Substitutions in a minibinder against a STAS/SEC14 domain-containing protein

The target is a STAS/SEC14 domain-containing protein from a Candidatus Thermofonsia Clade 1 bacterium.

Target sequence: MPISLDPHVAQKILFQRYVAPVNPEEDMLAAVQAIRDFAQQVQGNFFVISDARQFPVTFDVLVEALDLVRRQLVGVPVRFVVIGTDEMIRLAAEAIAQRQYGGFEAGKVFATDQEAFAYCLAELQKTA

Starting binder, 89 residues: NTKEEVKKDLYIALFNKGGSDNKEDRDLTAKVVERMGADKEVIKVIIEQADEGVKDPKERKRFLEMLKRVAESSPDKDELIKMIDEAIN

In silico complex, binder last:
């Protein structure tokens, strides 16, 4: 399965894992649809953890991903964090820190599931 | 937002990292540019965007010196280094 979904409805965290082999266009569209579906199950702000460690991200893929988020998730109270150490992911995090992309947590990138999940839980407690 | 506006924001992020006085940021940026393609067309666009987007002369020079290191691995090395040197003045 190209994208693995692990919804935590009670905690308002949707965990998405890109699994190789990745088809960028199809898998990113599926990820966006899953976020829209999850938004119907929770109230208020929620986090998506995007595990991109197996995603062979290119510059063109980053352009497509950011454009897709800006166009398809308008009005969705989603907040993003990313798992990945790839230099392209680090560039995306810097670009995301610019306010016009809304929903992103100042480019938060983590190395592990545990770090990302702990961050999201702590942030949600601040707004609860 | 258009795809061109997204591209511009990504270039700004590239410049912030590549013109930084932090070596790790510059090294990361060099890897990104290598993966974008160290060819004539890619480097030309990057220089043009840096001319518009990087105001601090020290940051701009650091960025352009990083680009020269990236250009060293290109089959277009001589032409690329000439273009970059002209941008440094």
């Amino acid at each position: 399965m190209p994208i693995s979904l692990d919804p935590h409805v009670a905690q308002k965290i949707l965990f998405q894992r890109y699994v190789a082999p990745v088809n960028p266009e199809e898998d990113m569209l599926a990820a966006v649809q899953a976020i829209r579906d999850f938004a119907q199950q929770v109230q208020g702000n929620f986090f998506v953890i995007s595990d991109a460690r197996q995603f062979p991200v290119t510059f063109d893929v980053l352009v497509e991903a950011l454009d897709l988020v800006r166009r398809q998730l308008v009005g969705v109270p989603v907040r993003f964090v990313v798992i990945g150490t790839d230099e392209m992911i680090r560039l995306a995090a810097e670009a995301i820190a610019q306010r016009q992309y809304g929903g992103f947590e100042a480019g938060k990138v983590f190395a592990t599931d545990q770090e990302a999940f702990a961050y999201c839980l702590a942030e949600l407690q601040k707004t609860a | 937002n258009t795809k061109e506006e997204v591209k511009k924001d990504l270039y700004i992020a590239l410049f912030n990292k590549g013109g930084s006085d932090n070596k790790e940021d510059r090294d990361l940026t060099a890897k990104v540019v290598e993966r974008m393609g160290a060819d004539k067309e890619v480097i030309k666009v990057i220089i043009e965007q840096a001319d518009e987007g990087v105001k601090d002369p020290k940051e701009r020079k650091r960025f352009l010196e990083m680009l020269k290191r990236v250009a060293e691995s290109s089959p277009d090395k001589d032409e690329l280094i000439k273009m970059i040197d002209e941008a440094i003045n």

All structures and outcomes here are computed predictions, and none comes from an assay.

Swapping Asp25Leu/Gln49Asn into the parent sequence (the best design so far, initially the starting binder) is predicted to leave a much weaker binder. No reliable pose emerges. Neither Asp25, in helix 2, nor Gln49, in helix 3, steadily touches the target, so contacts do not explain the loss.

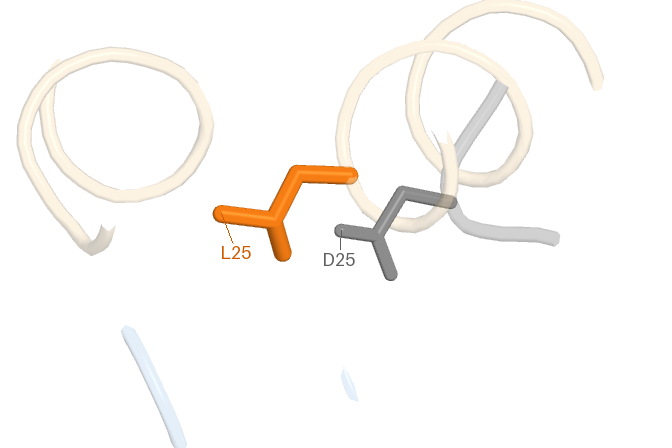
Asp25Leu, with the old side chain gray and the new one orange; target residues, blue in the close-ups, are too distant to appear here. Here and below, any dashes link polar atoms that lie close in one sampled model; a bond that most other predictions lack is treated as absent in the text.

For Val6Arg/Val32Leu, the prediction is a large regression, with no dependable pose. In the parent, Val6 of helix 1 rests against target Val63, Leu66, Asp67 and Tyr101, and Val32 of helix 2 against target Glu87 and Met88. Both replacements need more room, but their effects cannot be separated.

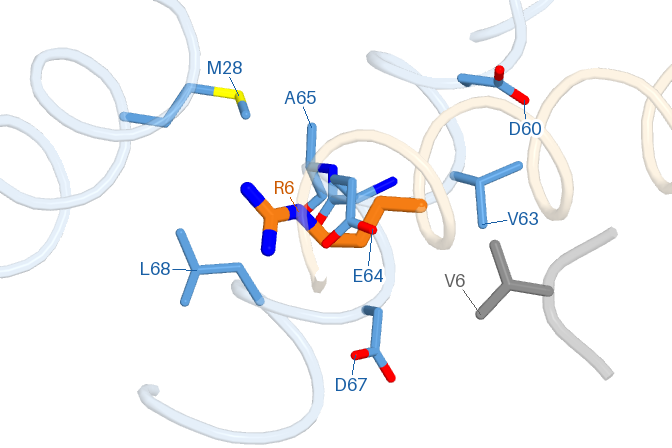
Val6Arg, overlaid on the parent's pose, with target residues including Val63, Glu64 and Asp67.

Should Lys3Arg/Val6Glu/Leu14Asn/Arg35Lys be made, predicted recognition of the target deteriorates sharply, and the binder's placement becomes uncertain. Glu6 would bring negative charge near target Asp67, and Asn14 would replace a hydrophobic contact with target Leu91. The other substitutions keep their charge but may disturb the salt bridges from Lys3 to target Glu64 and from Arg35 to target Asp86 and Glu87.

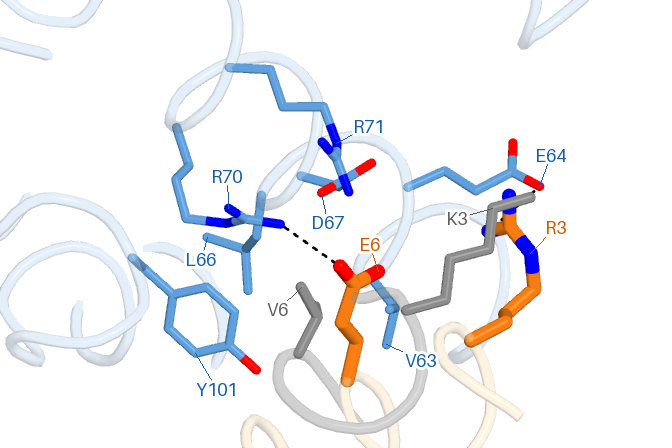
Val6Glu and Lys3Arg, with target residues including Val63, Glu64 and Asp67.

Introduced into the parent sequence, Asp9His/Leu10Phe/Tyr11Trp/Val32Asp produces a large loss in predicted binding and no credible pose. The parent's Leu10 nestles among target Phe59, Leu62, Val63, Leu66 and Leu91, Tyr11 leans on Phe59, and Asp9 hydrogen-bonds to target Gln100 and Tyr101. Larger rings may crowd these sites, while Asp32 would face the like charge of target Glu87.

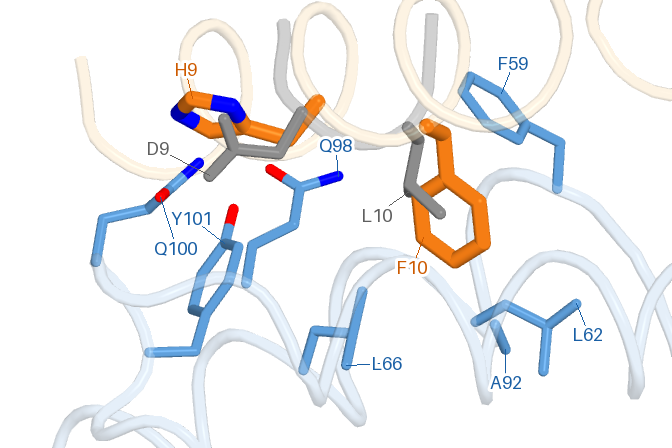
Leu10Phe and Asp9His, with target residues including Phe59, Leu66, Gln100 and Tyr101.

Val6Arg/Asp25Leu, compared with the parent sequence, gives far looser predicted binding. Arginine replaces a compact side chain lying against target Val63 and Leu66, while position 25 has no steady contact to lose. With no trustworthy pose, the cause remains open.

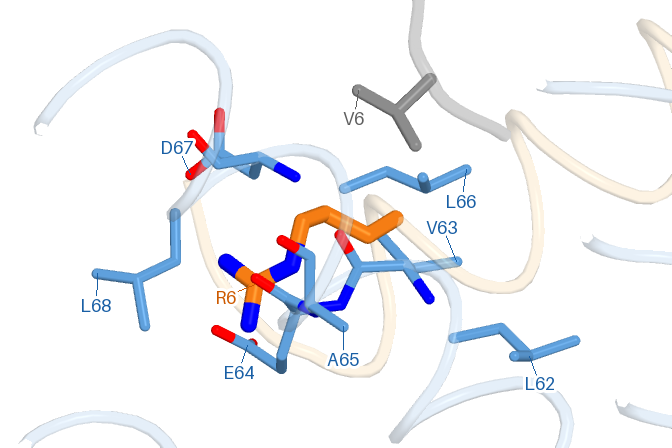
Val6Arg, overlaid on the parent's pose, with target residues including Val63, Leu66 and Asp67.

Swapping in Tyr11Phe/Lys31Arg is expected to weaken the binder. Phe11 keeps the contact with target Phe59, and Arg31 forms a salt bridge with target Glu87, which Lys31 simply lies against. However, binder Lys3 loses touch with target Asp67, and binder Leu28 with target Arg90. Even conservative substitutions can apparently cost contacts elsewhere.

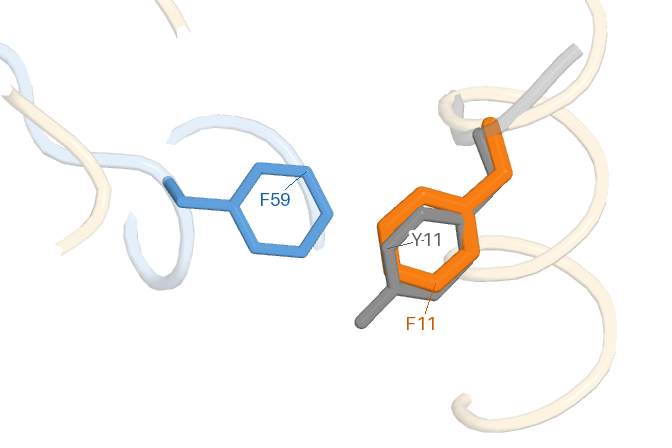
Tyr11Phe beside target Phe59.

The Val6Trp/Ile12Thr design is a predicted step back from the parent. Trp6 hydrogen-bonds to the backbone of target Leu66 and still meets Asp67 and Tyr101, but gives up Val63. Thr12 settles against target Gln98, which Ile12 only grazes. The bulky indole may fit less well than valine despite the added contacts.

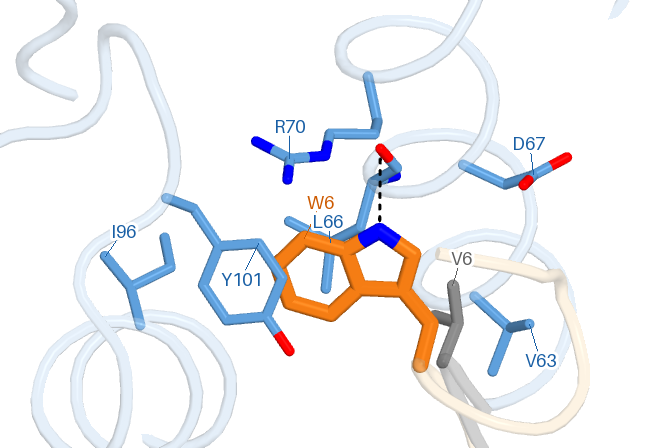
Val6Trp, with target residues including Val63, Leu66, Asp67 and Tyr101.

With Val6Ile/Lys17Arg, recognition is predicted to deteriorate. Ile6 keeps all of valine's partners. Arg17, in helix 1, preserves the salt bridge to target Glu94 but comes close to target Arg90, so repulsion between positive charges is a plausible cost.

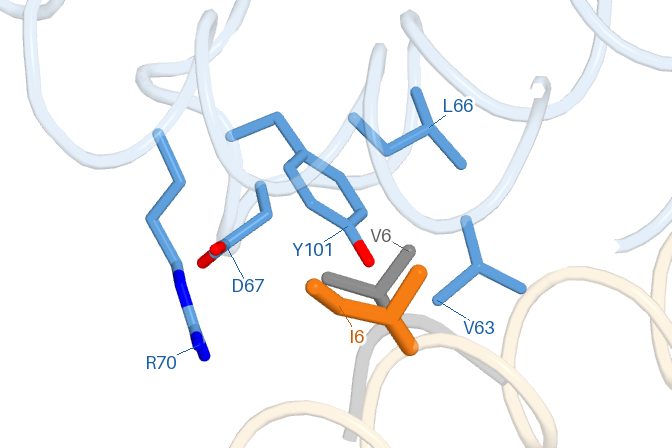
Val6Ile, with target Val63, Leu66, Asp67, Arg70 and Tyr101.

Introducing Leu10Glu/Leu28Phe brings a large computed loss in binding, and no convincing pose. Glu10 would put a carboxylate into the hydrophobic patch around target Phe59 and Leu62, where shedding water is costly. Phe28 also adds bulk where the helix 2 leucine meets target Glu87 and Arg90.

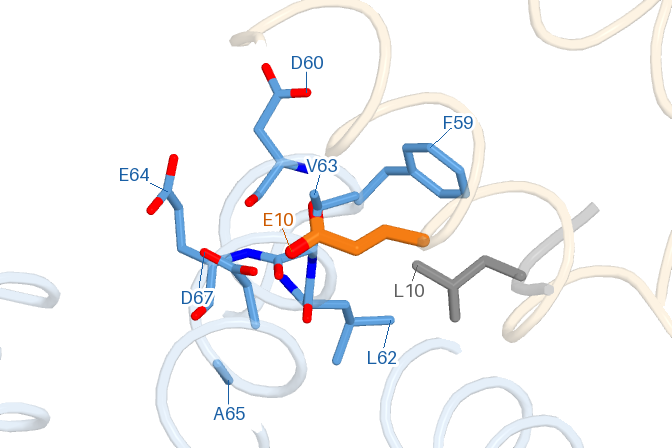
Leu10Glu, overlaid on the parent's pose, with target residues including Phe59, Leu62 and Val63.

Leu10Val/Met36Val yields much looser predicted binding than the parent, with the pose unresolved. Leu10 and the loop residue Met36 both touch target Phe59. Valine is hydrophobic but shorter than either, which suggests that this patch needs reach as well as nonpolar character.

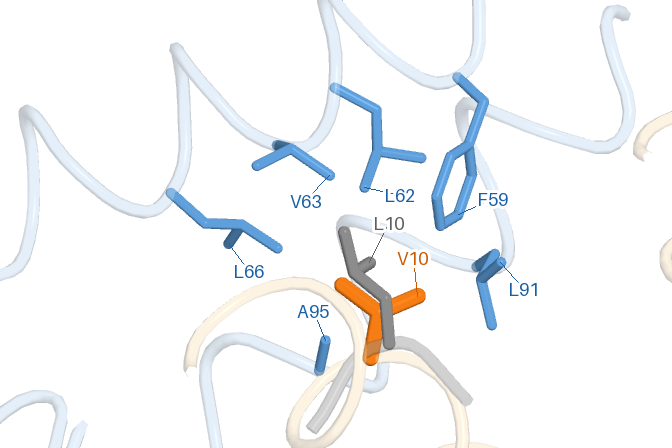
Leu10Val, with target residues including Phe59, Leu62, Val63 and Leu91.

Swapping in Lys3Glu/Leu10Ala/Leu28Lys/Arg35Ile should, by prediction, leave a far weaker binder. No reliable pose is found, and several causes are possible. Ala10 would leave the hydrophobic patch underfilled, Glu3 would face target Glu64, Lys28 would sit near target Arg90, and Ile35 cannot make arginine's salt bridges to target Asp86 and Glu87.

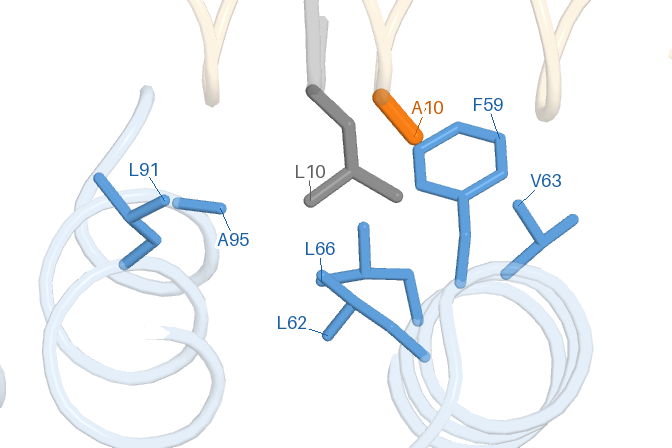
Leu10Ala, with target residues including Phe59, Leu62, Leu66 and Leu91.

For Tyr11Arg/Leu28Ala, the modelled result is a regression. Arg11 scarcely reaches target Phe59, while Ala28 loses target Arg90 and only brushes Glu87. Binder Arg35 also loses its salt bridge to Glu87. Thinner packing on both helices probably outweighs a new salt bridge from binder Lys3 to target Glu25.

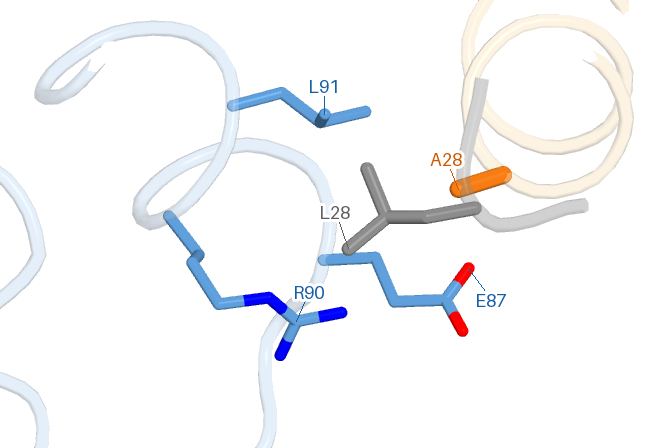
Leu28Ala, with target Glu87, Arg90 and Leu91.

Should Val6Arg/Lys17Leu/Met36Ile/Gly37Ser be made, predicted recognition improves, and this design becomes the parent sequence. Arg6 leaves valine's hydrophobic partners to lie along target Glu64 and Asp67, taking over the Glu64 salt bridge from binder Lys3. Leu17 trades its predecessor's salt bridge for packing alone against target Glu94. Ile36 stays on target Phe59, and Ser37 has no steady contact.

Binder Asn1 gains a hydrogen bond to target Asp67, and binder Asp9 and Leu10 gain backbone hydrogen bonds with target Gln100 and Tyr101, respectively. No substitution can take sole credit. Since Val6Arg also appears in two much poorer designs, its value seems to depend on what accompanies it.

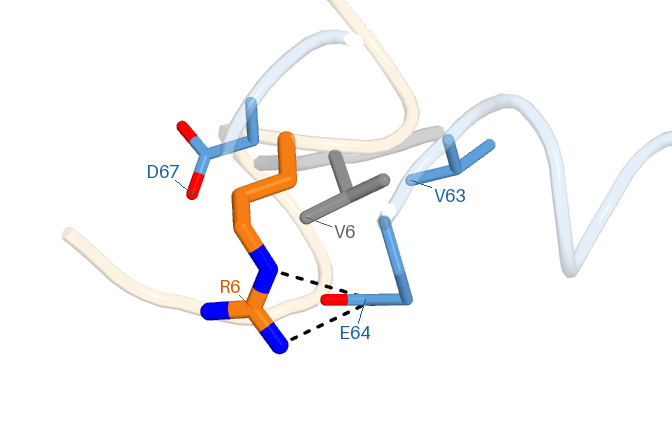
Val6Arg, with the earlier binder overlaid on the new pose, beside target Val63, Glu64 and Asp67.

Introduced into this parent, Leu17Lys/Leu28Tyr produces a large loss in predicted binding. The restored Lys17 touches target Glu94 without a salt bridge and sits near the like charge of target Arg90. Tyr28 adds hydrogen bonds to the backbone of target Glu87 and Leu91, but binder Arg6 shifts from target Glu64 toward Arg70. Charge repulsion and a displaced helix 1 may both contribute.

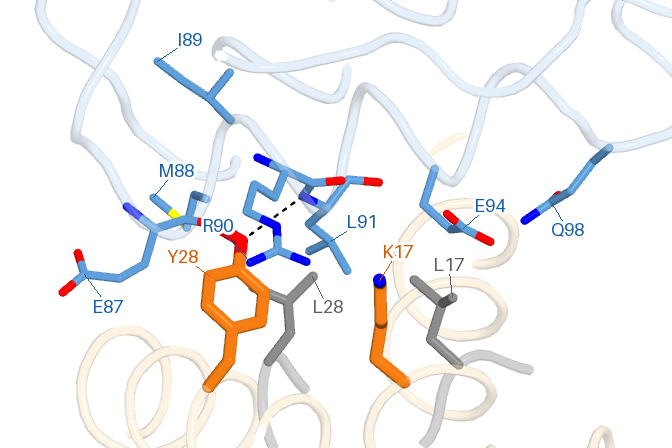
Leu28Tyr and Leu17Lys, with target residues including Glu87, Arg90, Leu91 and Glu94.

Asp9Gly/Ile12Tyr, set against the parent sequence, gives much looser computed binding. In this parent, Asp9 forms a salt bridge with target Arg70, a backbone hydrogen bond with Gln100 and close contact with Tyr101. Gly9 retains only glancing contacts and may also destabilize helix 1. Tyr12, like isoleucine, merely skims target Gln98 and Gln100, offering little in return.

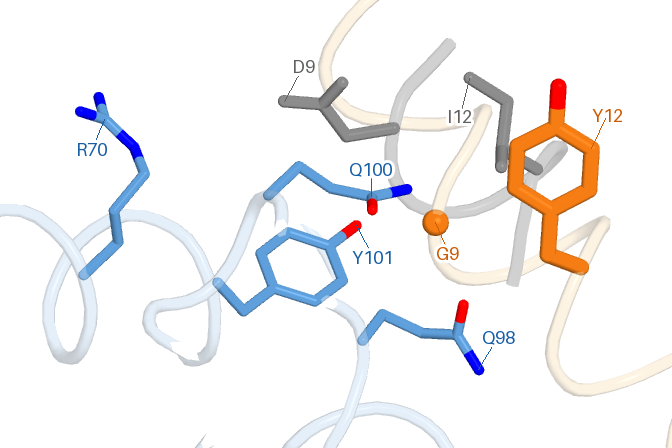
Asp9Gly and Ile12Tyr, with target Arg70, Gln98, Gln100 and Tyr101.

Swapping in Leu10His/Leu28Arg is predicted to weaken the binder greatly. His10 leaves target Phe59, Leu62 and Leu91 and hydrogen-bonds to Asp67 and Tyr101. Arg28 gains a salt bridge with target Glu87, while binder Arg6 moves from target Glu64 toward the positive Arg71. The new polar contacts seem a poor substitute for leucine in the hydrophobic patch.

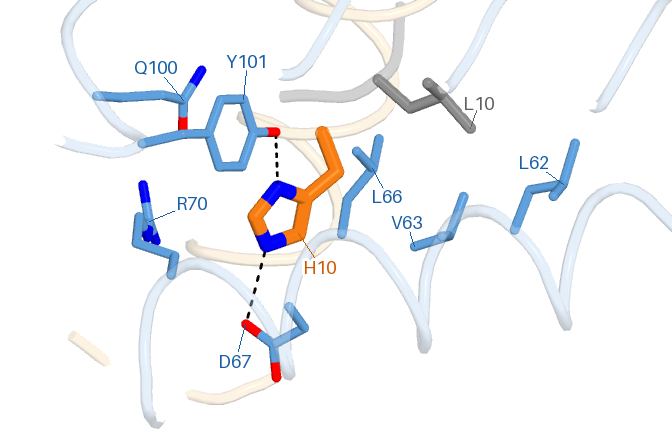
Leu10His, with target residues including Leu62, Val63, Asp67 and Tyr101.

The Asp25Leu/Gly53Leu design is a predicted improvement and becomes the parent sequence. Asp25 in the outgoing parent lies close to target Glu94, and Leu25 replaces that repulsion with packing. Binder Leu17 and Leu28 now reach target Leu91, although Leu10 loses it. Leu53 makes no steady target contact but may stabilize helix 3. Asp25Leu belongs to two much poorer earlier designs, so any benefit probably depends on context, perhaps the nearby replacement of Lys17.

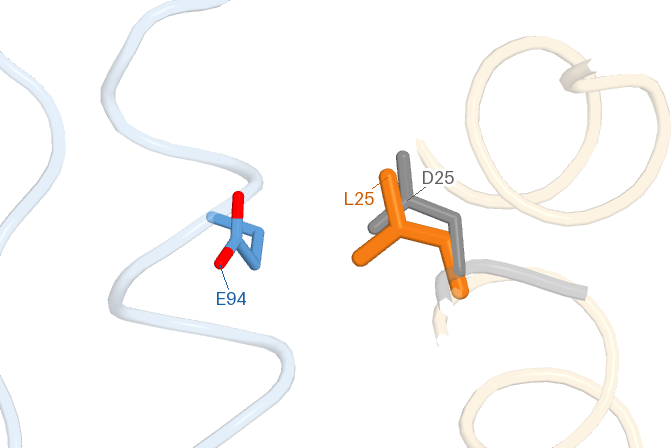
Asp25Leu beside target Glu94.

With Val32Leu/Met83Glu, recognition is expected to improve, and both substitutions are carried forward. Leu32 meets the same target residues as valine, Glu87, Met88 and Leu91, and may fill the space more fully. Glu83, in helix 5, has no steady target contact. Binder Arg6 and Asp9 gain salt bridges with target Asp67 and Arg70, respectively. Given its poor showing beside Val6Arg in the starting binder, Val32Leu cannot be assumed to help alone.

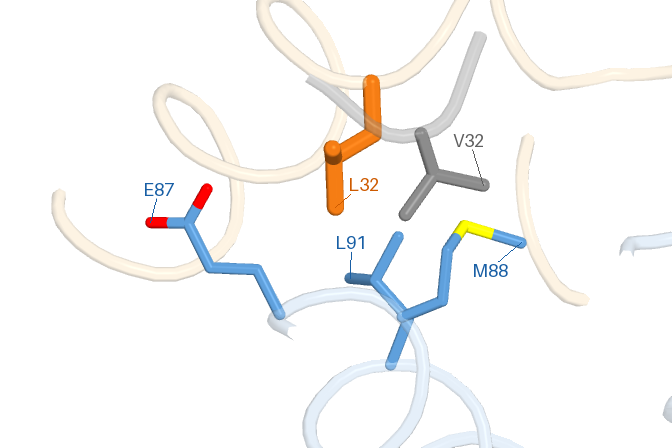
Val32Leu, with target Glu87, Met88 and Leu91.

Introducing Leu14Phe/Phe15Leu produces a gain in predicted binding, and both substitutions are kept. Phe14 retains leucine's contacts with target Phe59 and Leu91 and extends to Met88 and Ala95, while position 15 makes no steady contact before or after. Binder Lys7 also reaches target Phe59, though Arg6 loses its salt bridge to target Asp67. Broader hydrophobic coverage by the ring is the likeliest explanation, although it is not tested alone.

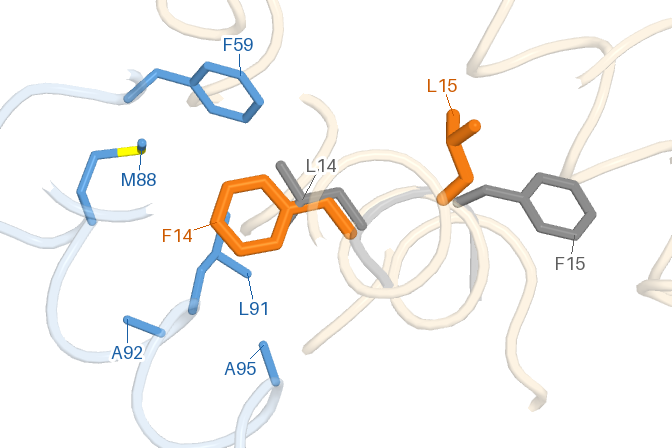
Leu14Phe and Phe15Leu, with target Phe59, Met88, Leu91, Ala92 and Ala95.

The best design overall therefore carries Val6Arg/Leu14Phe/Phe15Leu/Lys17Leu/Asp25Leu/Val32Leu/Met36Ile/Gly37Ser/Gly53Leu/Met83Glu. It is predicted to bind far better than the starting binder, and its interface is modelled with confidence.

Final sequence: NTKEERKKDLYIAFLNLGGSDNKELRDLTAKLVERISADKEVIKVIIEQADELVKDPKERKRFLEMLKRVAESSPDKDELIKEIDEAIN

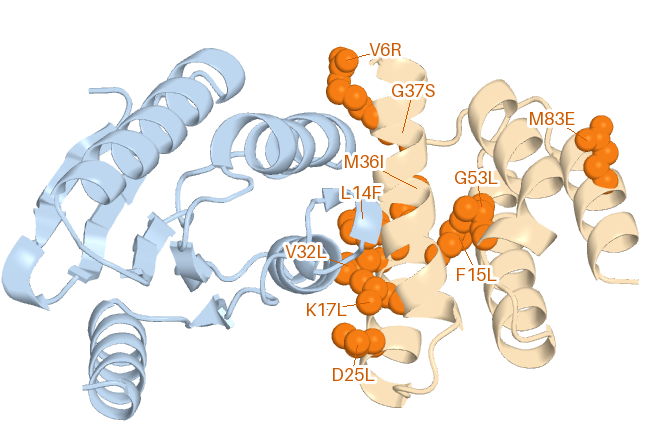
The whole final complex, with the target pale blue, the binder pale orange and side chains that differ from the start as orange spheres.

The predictions favor a binder whose first two helices cover the target's hydrophobic surface at Phe59, Leu62, Val63, Met88, Leu91 and Ala95. On the binder, that means leucine at 10, phenylalanine at 14 and leucine at 28 and 32, with Tyr11 and Ile36 against target Phe59. Near target Glu94, the best designs use leucines at binder positions 17 and 25 in place of charged residues.

Around this center, the predictions favor well-placed polar groups. Binder Arg6 pairs with target Glu64, Asp9 lies against target Gln100 and Tyr101, and Lys31 pairs with target Glu87. Binder Arg35 bridges to target Asp86 and hydrogen-bonds to the backbone of Val57.

The models argue against replacing binder Leu10 or Leu28, since every design that does so fares worse, and against glycine at 9 or a positive charge at 17 that approaches target Arg90. An extra salt bridge or hydrogen bond is no assurance of a predicted gain. All these preferences come from combined substitutions, and Arg6, Leu25 and Leu32 each appear in both better and much worse designs, so they are best judged alongside the rest of the sequence.